The target is a DUF861 domain-containing protein from Pseudomonadota.

Target sequence: MAIENLKGAAAIPSDALEDRGTVDIPLSDPPCTLRGLTKAIVGRDDVQTGVWECSPGRFRRNNPHGEFMHFLSGECTFTSDEGEVLNIQGGDTLFFSPNTEGVWDVHTTVRKVYVLV

Starting nanobody, numbered sequentially along the chain: QVQLVESGGGLVQTGDSLRLSCAASGRTDRIYTMGWFRQAPGKERELVAAIIVSTGKAYYADFAKGRFTISRDNAKNMLYLRMSSLKPEDTAVYYCAAYVLLNPLDPYATERYWGQGTQVTVSS

Here is the predicted structure of the unmutated complex.
């Protein structure tokens, strides 16, 4: 099994990330735009990793999988449908259980690394 | 690939109801989210309502709450928008949208598909 290395993830230029369009449930205009890249783990089809980058704006998201997130840069706020408010910035780490739902409010472009479990 | 075909638009009067339909075909097993957007002349396309396919949970723009209902028939791959108490400001082209997973396990990697739209015109 090979080692997957995301060297310098915070330093990857935005235009080197794949264009992933806009968020699916936008709450602001223009809608947040997404960029990223996906890293597959050989022999683990049940695990996905990658980089996710999101421009300022507001959107709703359902996170269907458990998710580990480490934010590399930017500032955002997540408000869960249960009322929990998280103020997030670069350096922060979050653990979402499956089917966590809420509203993201992205104040400055955010970038995170993530693992879906 | 996914193809989306809207129907059900037309000319109605203020206060009327109308049901829009969207038939999805092709690679529908990977649809993550479906929704209705609308675009009035000279305005940006805006969300009306969305539904998460896996949970069936619906979300509505403020102007749609209490008047519009989004629903999905999983067996027929049909998305509906029931619109009631229609107002002239609801006049727009209504578009069906689907967000399709490129990888079945990664909701961060989706591709968006649009239908060609159906015109709704509400007269006073």
């Amino acid at each position: 099994m090979a080692i997957e290395n995301l060297k310098g993830a915070a330093a990857i230029p935005s235009d080197a990330l794949e264009d992933r369009g806009t968020v699916d449930i936008p709450l602001s205009d223009p809608p947040c735009t997404l960029r990223g890249l996906t890293k597959a783990i050989v022999g683990r089809d049940d695990v996905q990793t990658g980089v996710w980058e999101c421009s300022p704006g507001r959107f709703r998201r359902n996170n269907p999988h458990g998710e580990f997130m480490h934010f590399l840069s930017g500032e955002c706020t997540f408000t869960s449908d249960e009322g929990e408010v998280l103020n997030i910035q670069g350096g922060d780490t979050l653990f979402f259980s499956p089917n966590t739902e809420g509203v993201w409010d992205v104040h400055t472009t955010v970038r995170k690394v993530y693992v879906l479990v | 690939q996914v193809q989306l075909v809207e129907s059900g638009g037309g000319l109605v009067q203020t206060g009327d109801s109308l049901r829009l339909s969207c038939a999805a075909s092709g690679r529908t097993d990977r649809i993550y989210t479906m929704g209705w957007f609308r675009q009035a002349p000279g305005k940006e396309r805006e969300l009306v309502a969305a539904i998460i396919v896996s949970t069936g949970k619906a979300y509505y723009a403020d102007f749609a709450k209490g008047r519009f209902t989004i629903s999905r028939d999983n067996a027929k791959n049909m998305l509906y928008l029931r619109m009631s108490s229609l107002k002239p400001e609801d006049t727009a082209v209504y578009y069906c949208a689907a967000y399709v997973l490129l990888n079945p396990l990664d909701p961060y990697a989706t591709e968006r598909y649009w239908g060609q739209g159906t015109q709704v015109t509400v007269s006073s």

All structures and effects described here are predictions, and none rests on a measurement.

## Mutant 1: Y108→V

Binder Y108, in CDR3, lies against target W52, R61 and Y114, and hydrogen-bonds to N63, E67, K112 and the R20 region. Y108→V is expected to lower affinity sharply and is dropped. The binder can no longer be placed reliably, probably because valine lacks both the ring and the polar group this site uses.

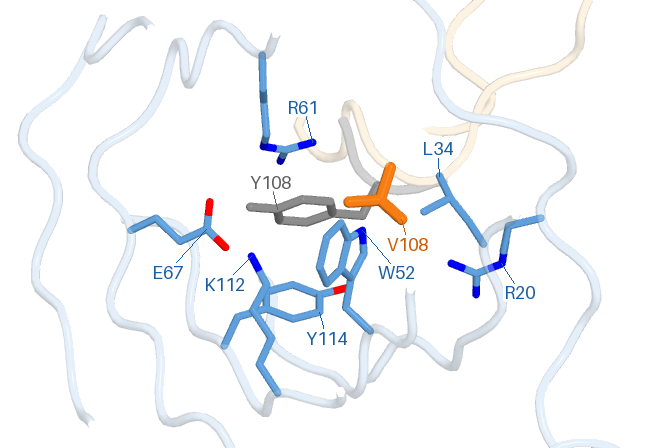
Y108→V, with the old side chain gray, the new one orange, and target residues including W52, E67 and K112 blue. Only one of the repeated predictions is pictured each time, with dashes for its possible hydrogen bonds; the text goes by what most predictions agree on, which may be fewer bonds.

## Mutant 2: Y108→H

The same binder tyrosine, between the target's aromatic and charged residues, becomes histidine. This mutant is predicted to bind more tightly than the start and becomes the best design so far. H108 still meets target W52 and Y114 and hydrogen-bonds to E67 and K112, though binder D106 loses its bond to target T38. A smaller polar ring may fit this pocket more comfortably.

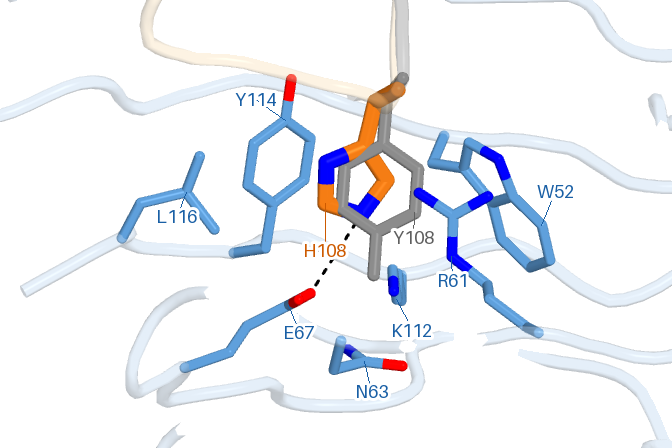
Y108→H among target W52, E67, K112 and Y114.

## Mutant 3: Y59→E

Binder Y59, in CDR2, rests on target I25 and R60 and hydrogen-bonds to E101. Y59→E is predicted to leave the binder about equally potent and is not kept. Glutamate touches target I25 and L27 and forms a salt bridge with R60, which may offset the lost ring and E101 bond.

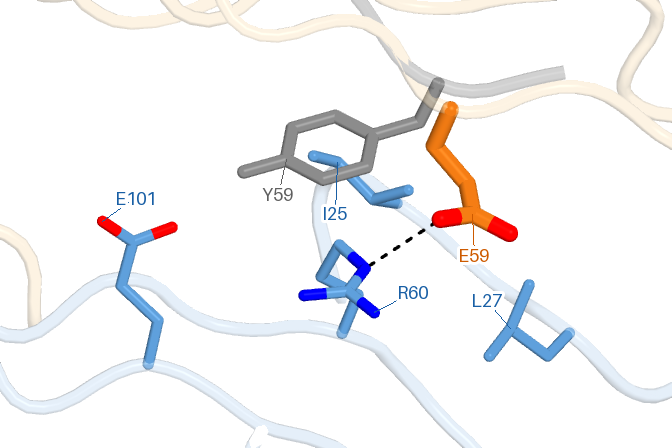
Y59→E beside target I25, L27, R60 and E101.

## Mutant 4: Y99→R/L105→R/H108→Y/T110→V

In the binder's CDR3, Y99 touches target D24, L105 meets target Q48 and H65, H108 fills the pocket, and T110 grazes target R20. Together the swaps are a large predicted loss for binding and are dropped. No reliable complex emerges, so contacts cannot identify the cause.

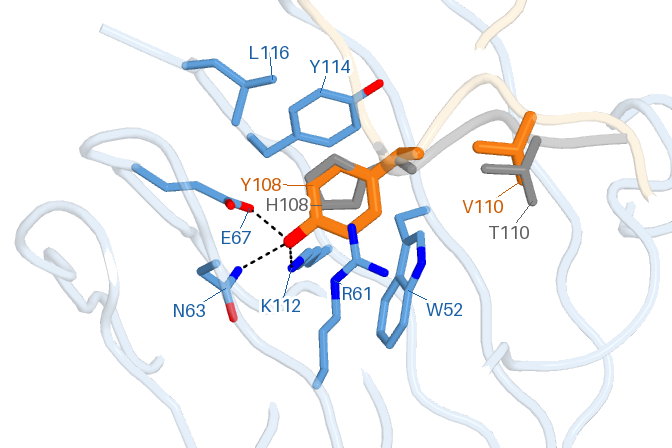
H108→Y/T110→V, with target W52, R61, E67 and Y114.

## Mutant 5: I52→S

Binder I52, in CDR2, only brushes target I25. The mutant's affinity is estimated to be lower than that of the best design so far, so isoleucine stays. Serine makes no lasting target contact. So small a contact change explains little, though the hydrophobic bulk may support the binder's own loop.

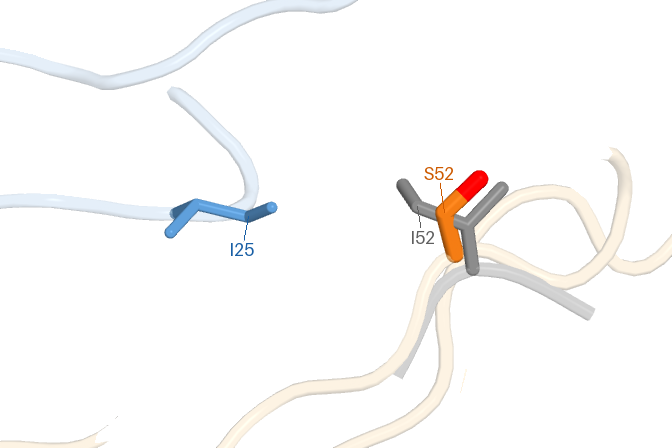
I52→S near target I25.

## Mutant 6: P107→Y

Binder P107, in CDR3, sits against target P64. P107→Y is expected to raise affinity, and it joins H108 in the best design so far. Tyrosine hydrogen-bonds to target N63 and E67 and spreads over P64, H65 and L116, while binder H108 gains a bond to target W52. The larger ring probably fills space that proline leaves open.

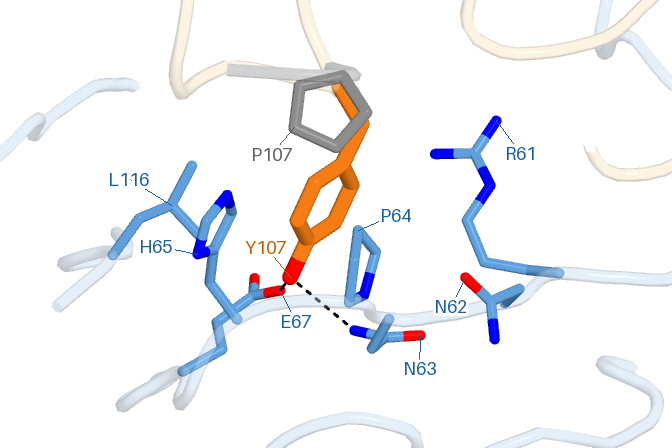
P107→Y among target N63, P64, H65, E67 and L116.

## Mutant 7: T55→S/L105→F/D106→I/R112→I

Binder T55, in CDR2, grazes target N62. In CDR3, L105 touches target D46, V47, Q48 and H65, while D106 and R112 hydrogen-bond to target Y114 and T22, respectively. With these swaps, the binder is modelled to bind far more loosely, and none is kept. It has no dependable placement. Replacing hydrogen-bonding groups with isoleucines may contribute, but the effects cannot be separated.

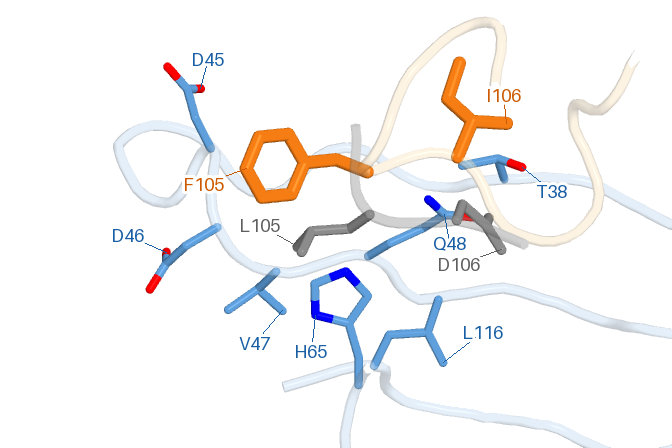
L105→F/D106→I, with target D46, V47, Q48, H65 and L116.

## Mutant 8: A50→G

Binder A50, in CDR2, touches target I25. The prediction is that A50→G renders the binder less potent, so alanine stays. Glycine loses that contact, suggesting that even a methyl group helps cover I25. Added backbone flexibility may also cost something.

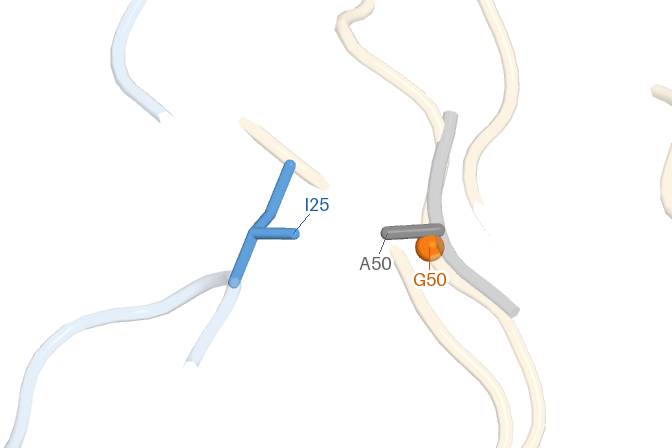
A50→G next to target I25.

## Mutant 9: L105→Q

Binder L105 lies along target D46, V47, Q48 and H65. L105→Q is a computed loss for binding and is dropped. Glutamine retains only Q48. Despite some new contacts nearby, binder Y107 fits less closely against target E67, and binder H108 loses its bond to target W52. Leucine's broader contact may help seat CDR3.

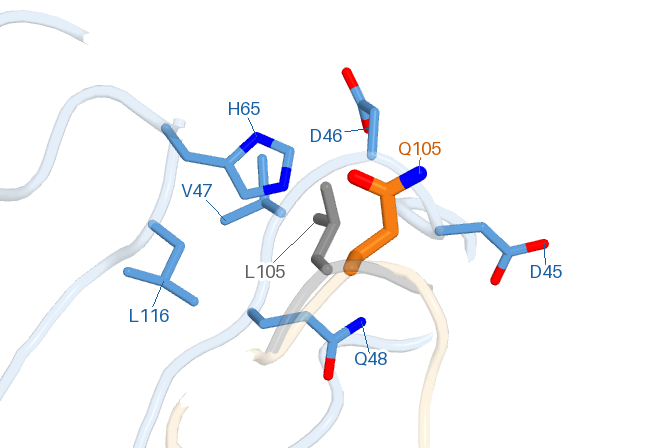
L105→Q beside target D46, V47, Q48 and H65.

## Mutant 10: I52→V/Y99→K/Y107→P/H108→Y

Binder I52 touches target I25 and N62, and binder Y99 touches target D24. The binder's Y107 and H108 both hydrogen-bond to target E67. This mutant's affinity is estimated to be far lower than that of the best design so far, and it is dropped.

Binder K99 gains a salt bridge with target D24, but binder T33 loses its bond to that residue, and P107 touches only target L116. Undoing both earlier gains probably contributes, although the other swaps may share the blame.

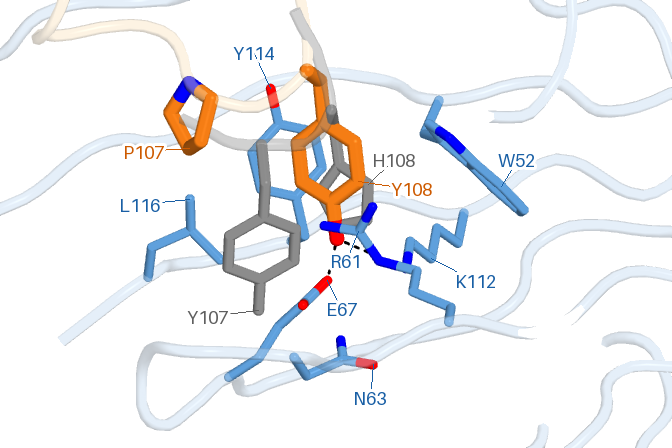
Y107→P/H108→Y, with target W52, N63, E67 and L116.

## Mutant 11: K57→Y

Binder K57, in CDR2, forms salt bridges with target D81 and E101. K57→Y is expected to lower affinity, so lysine stays. Tyrosine hydrogen-bonds to target R60 instead, while binder Y59 loses its hold on target R60 and E101. This acidic patch seems better served by a positive charge.

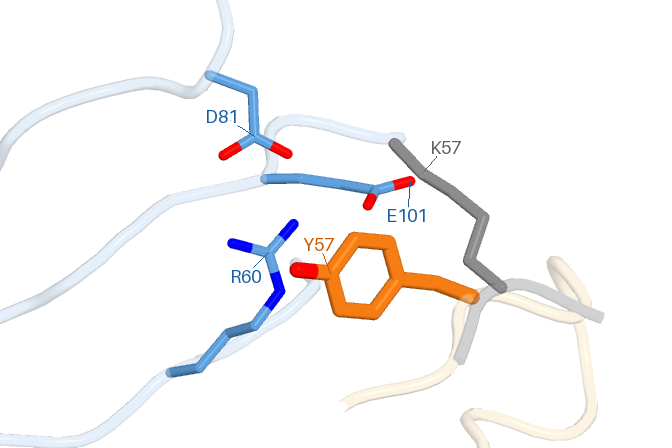
K57→Y near target R60, D81 and E101.

## Mutant 12: T33→N/Y99→N/D106→F/R112→T

Binder T33, in CDR1, and Y99 both contact target D24, while binder D106 and R112 bond to target Y114 and T22. The combination is predicted to bind much more loosely and is dropped.

Both asparagines hydrogen-bond to target D24, but T112 has no stable partner. F106 lies against target V47, Q48 and L116 without bonding to Y114. Losing that bond may unsettle the neighboring binder rings, though no swap is isolated here.

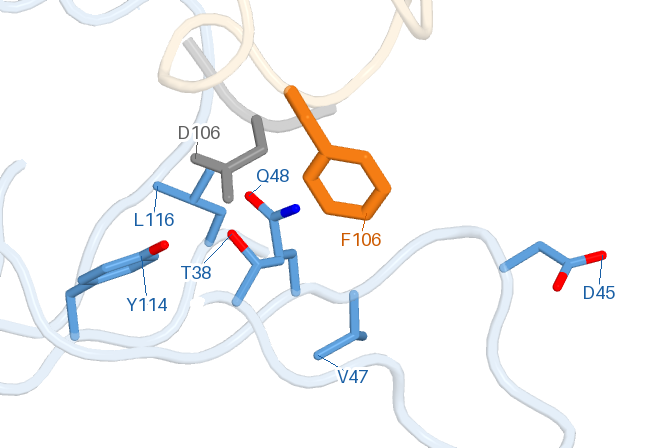
D106→F among target V47, Q48, Y114 and L116.

## Mutant 13: R112→D

Binder R112 hydrogen-bonds to target T22. R112→D is predicted to leave the binder about as potent as the best design so far and is not kept. Aspartate only skims target R20, G21 and T22, and binder T33 and I52 slip off target I25. Tolerance of a charge reversal suggests that the positive charge matters little here.

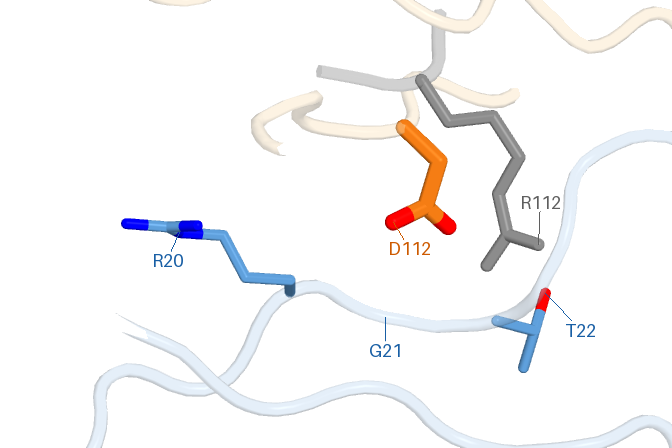
R112→D beside target R20, G21 and T22.

## Mutant 14: Y59→G

Binder Y59 spans target I25, R60 and E101. Y59→G is a large predicted loss for binding and is dropped. Glycine scarcely reaches target I25 and L27. Since glutamate is tolerated, the position seems to need a side chain long enough to cover I25 and engage R60, though not necessarily a ring.

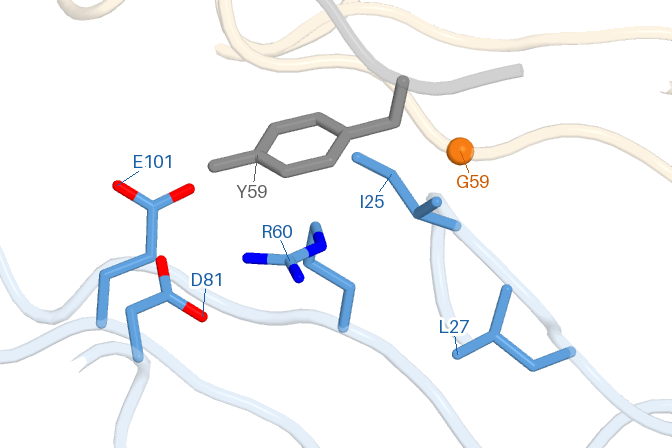
Y59→G, with target I25, L27, R60 and E101.

## Mutant 15: I52→L/Y99→W/Y107→I/H108→Y

Binder I52 meets target I25 and N62, binder Y99 meets target D24, and the rings at 107 and 108 bond to target E67. Affinity is estimated to fall below that of the best design so far, and the swaps are dropped.

L52 keeps isoleucine's contacts, and W99 adds a bond to the target T22 backbone. I107 touches only target N63 and P64, while Y108 lacks histidine's bonds to target W52 and R61. A poorer pocket fit is plausible, consistent with the earlier preference for histidine.

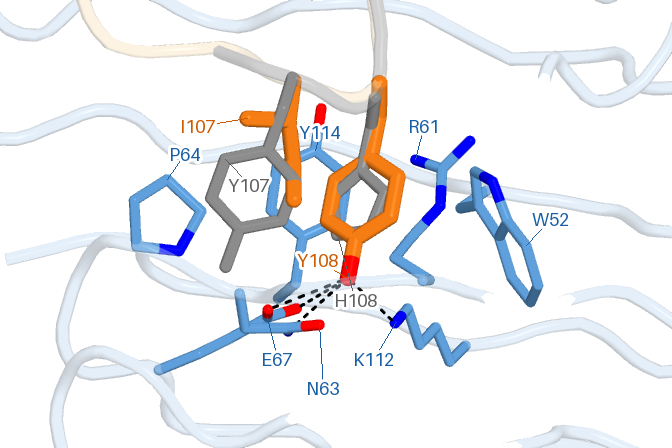
Y107→I/H108→Y, with target W52, R61, N63, P64 and E67.

## Mutant 16: Y99→H/L105→R/Y107→F/R112→D

Binder Y99 touches target D24, and L105 lies along target D46 to Q48 and H65. Binder Y107 bonds to target N63 and E67, and R112 to target T22. These swaps are expected to raise affinity, and all enter the best design so far.

Binder H99 and D112 both hydrogen-bond to the side chain and backbone of target T22. R105 bonds to the target D45 backbone and touches D46, placing positive charge by an acidic loop. F107 loses the hydroxyl's bonds but covers target R61, N63, P64 and L116, and its backbone bonds to R61. Binder Y32 releases target N62 and P64.

R112→D alone is predicted to be neutral, so the gain probably comes from the other swaps or from cooperation, perhaps around target T22.

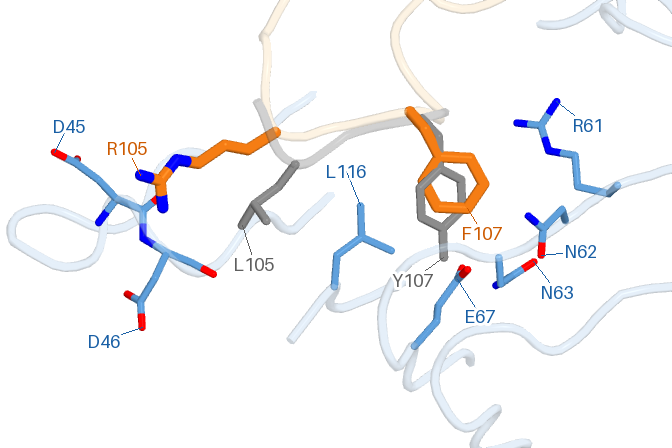
L105→R/Y107→F, with target D45, D46, R61, N63 and L116.

## Mutant 17: I52→A/L102→Y/N103→H/D112→S

Binder I52 grazes target D24 and I25. In CDR3, L102 brushes target R20, N103 bonds to target Q48, and D112 bonds to target T22. This mutant is modelled to bind more loosely and is dropped. H103 shifts to target T38, while binder A52, Y102 and S112 make no lasting target contact. The lost hydrogen bonds are a plausible cause, but no single swap can be blamed.

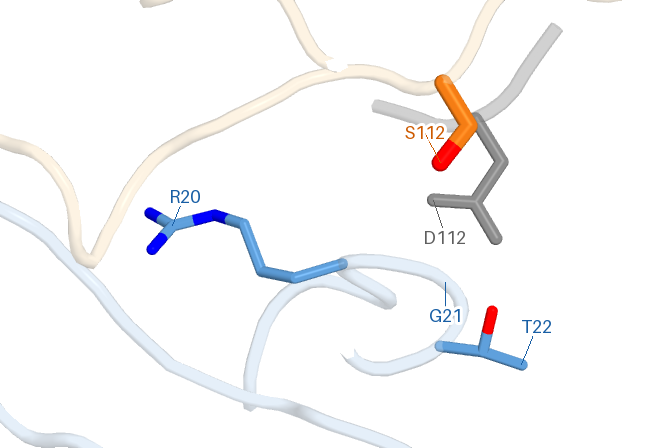
D112→S near target R20, G21 and T22.

## The resulting design

Mutant 16 is the overall best and is predicted to bind far better than the start, with a confidently modelled interface. It carries Y99→H/L105→R/P107→F/Y108→H/R112→D, all in CDR3.

Final sequence: QVQLVESGGGLVQTGDSLRLSCAASGRTDRIYTMGWFRQAPGKERELVAAIIVSTGKAYYADFAKGRFTISRDNAKNMLYLRMSSLKPEDTAVYYCAAHVLLNPRDFHATEDYWGQGTQVTVSS

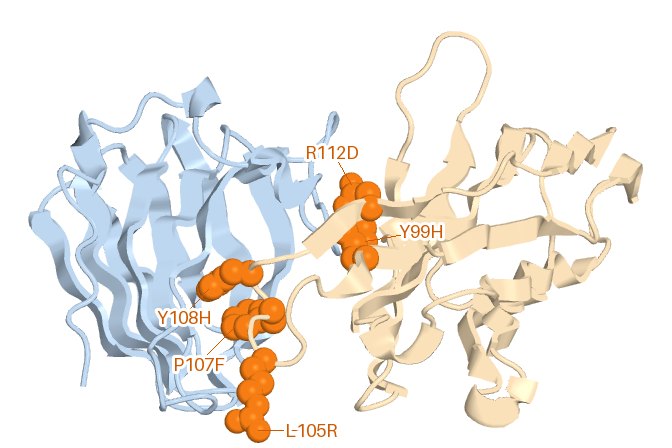
The whole final complex, with the target pale blue, the binder pale orange, and side chains that differ from the start as orange spheres.

## What this target wants

The predictions favor neighboring rings at binder positions 107 and 108. Histidine at 108 suits the target pocket formed by W52, E67, K112 and Y114, while tyrosine or phenylalanine at 107 covers target N63, P64 and L116. Beside them, the favored designs keep binder D106 bonded to target Y114. Binder H99 and D112 at target T22, and R105 at the target's acidic loop, are favored as a set with F107, without evidence that each helps alone.

In the binder's CDR2, the predictions favor alanine at 50 and isoleucine at 52 near target I25, lysine at 57 facing target E101, and tyrosine or glutamate at 59 reaching target R60.

They argue most strongly against valine at binder position 108 and glycine at 59, and also against trimming 50 or 52, removing the charge at 57, or placing glutamine at 105. Hydrophobic replacements for binder D106 appear only in combinations with large predicted losses, so they remain suspect.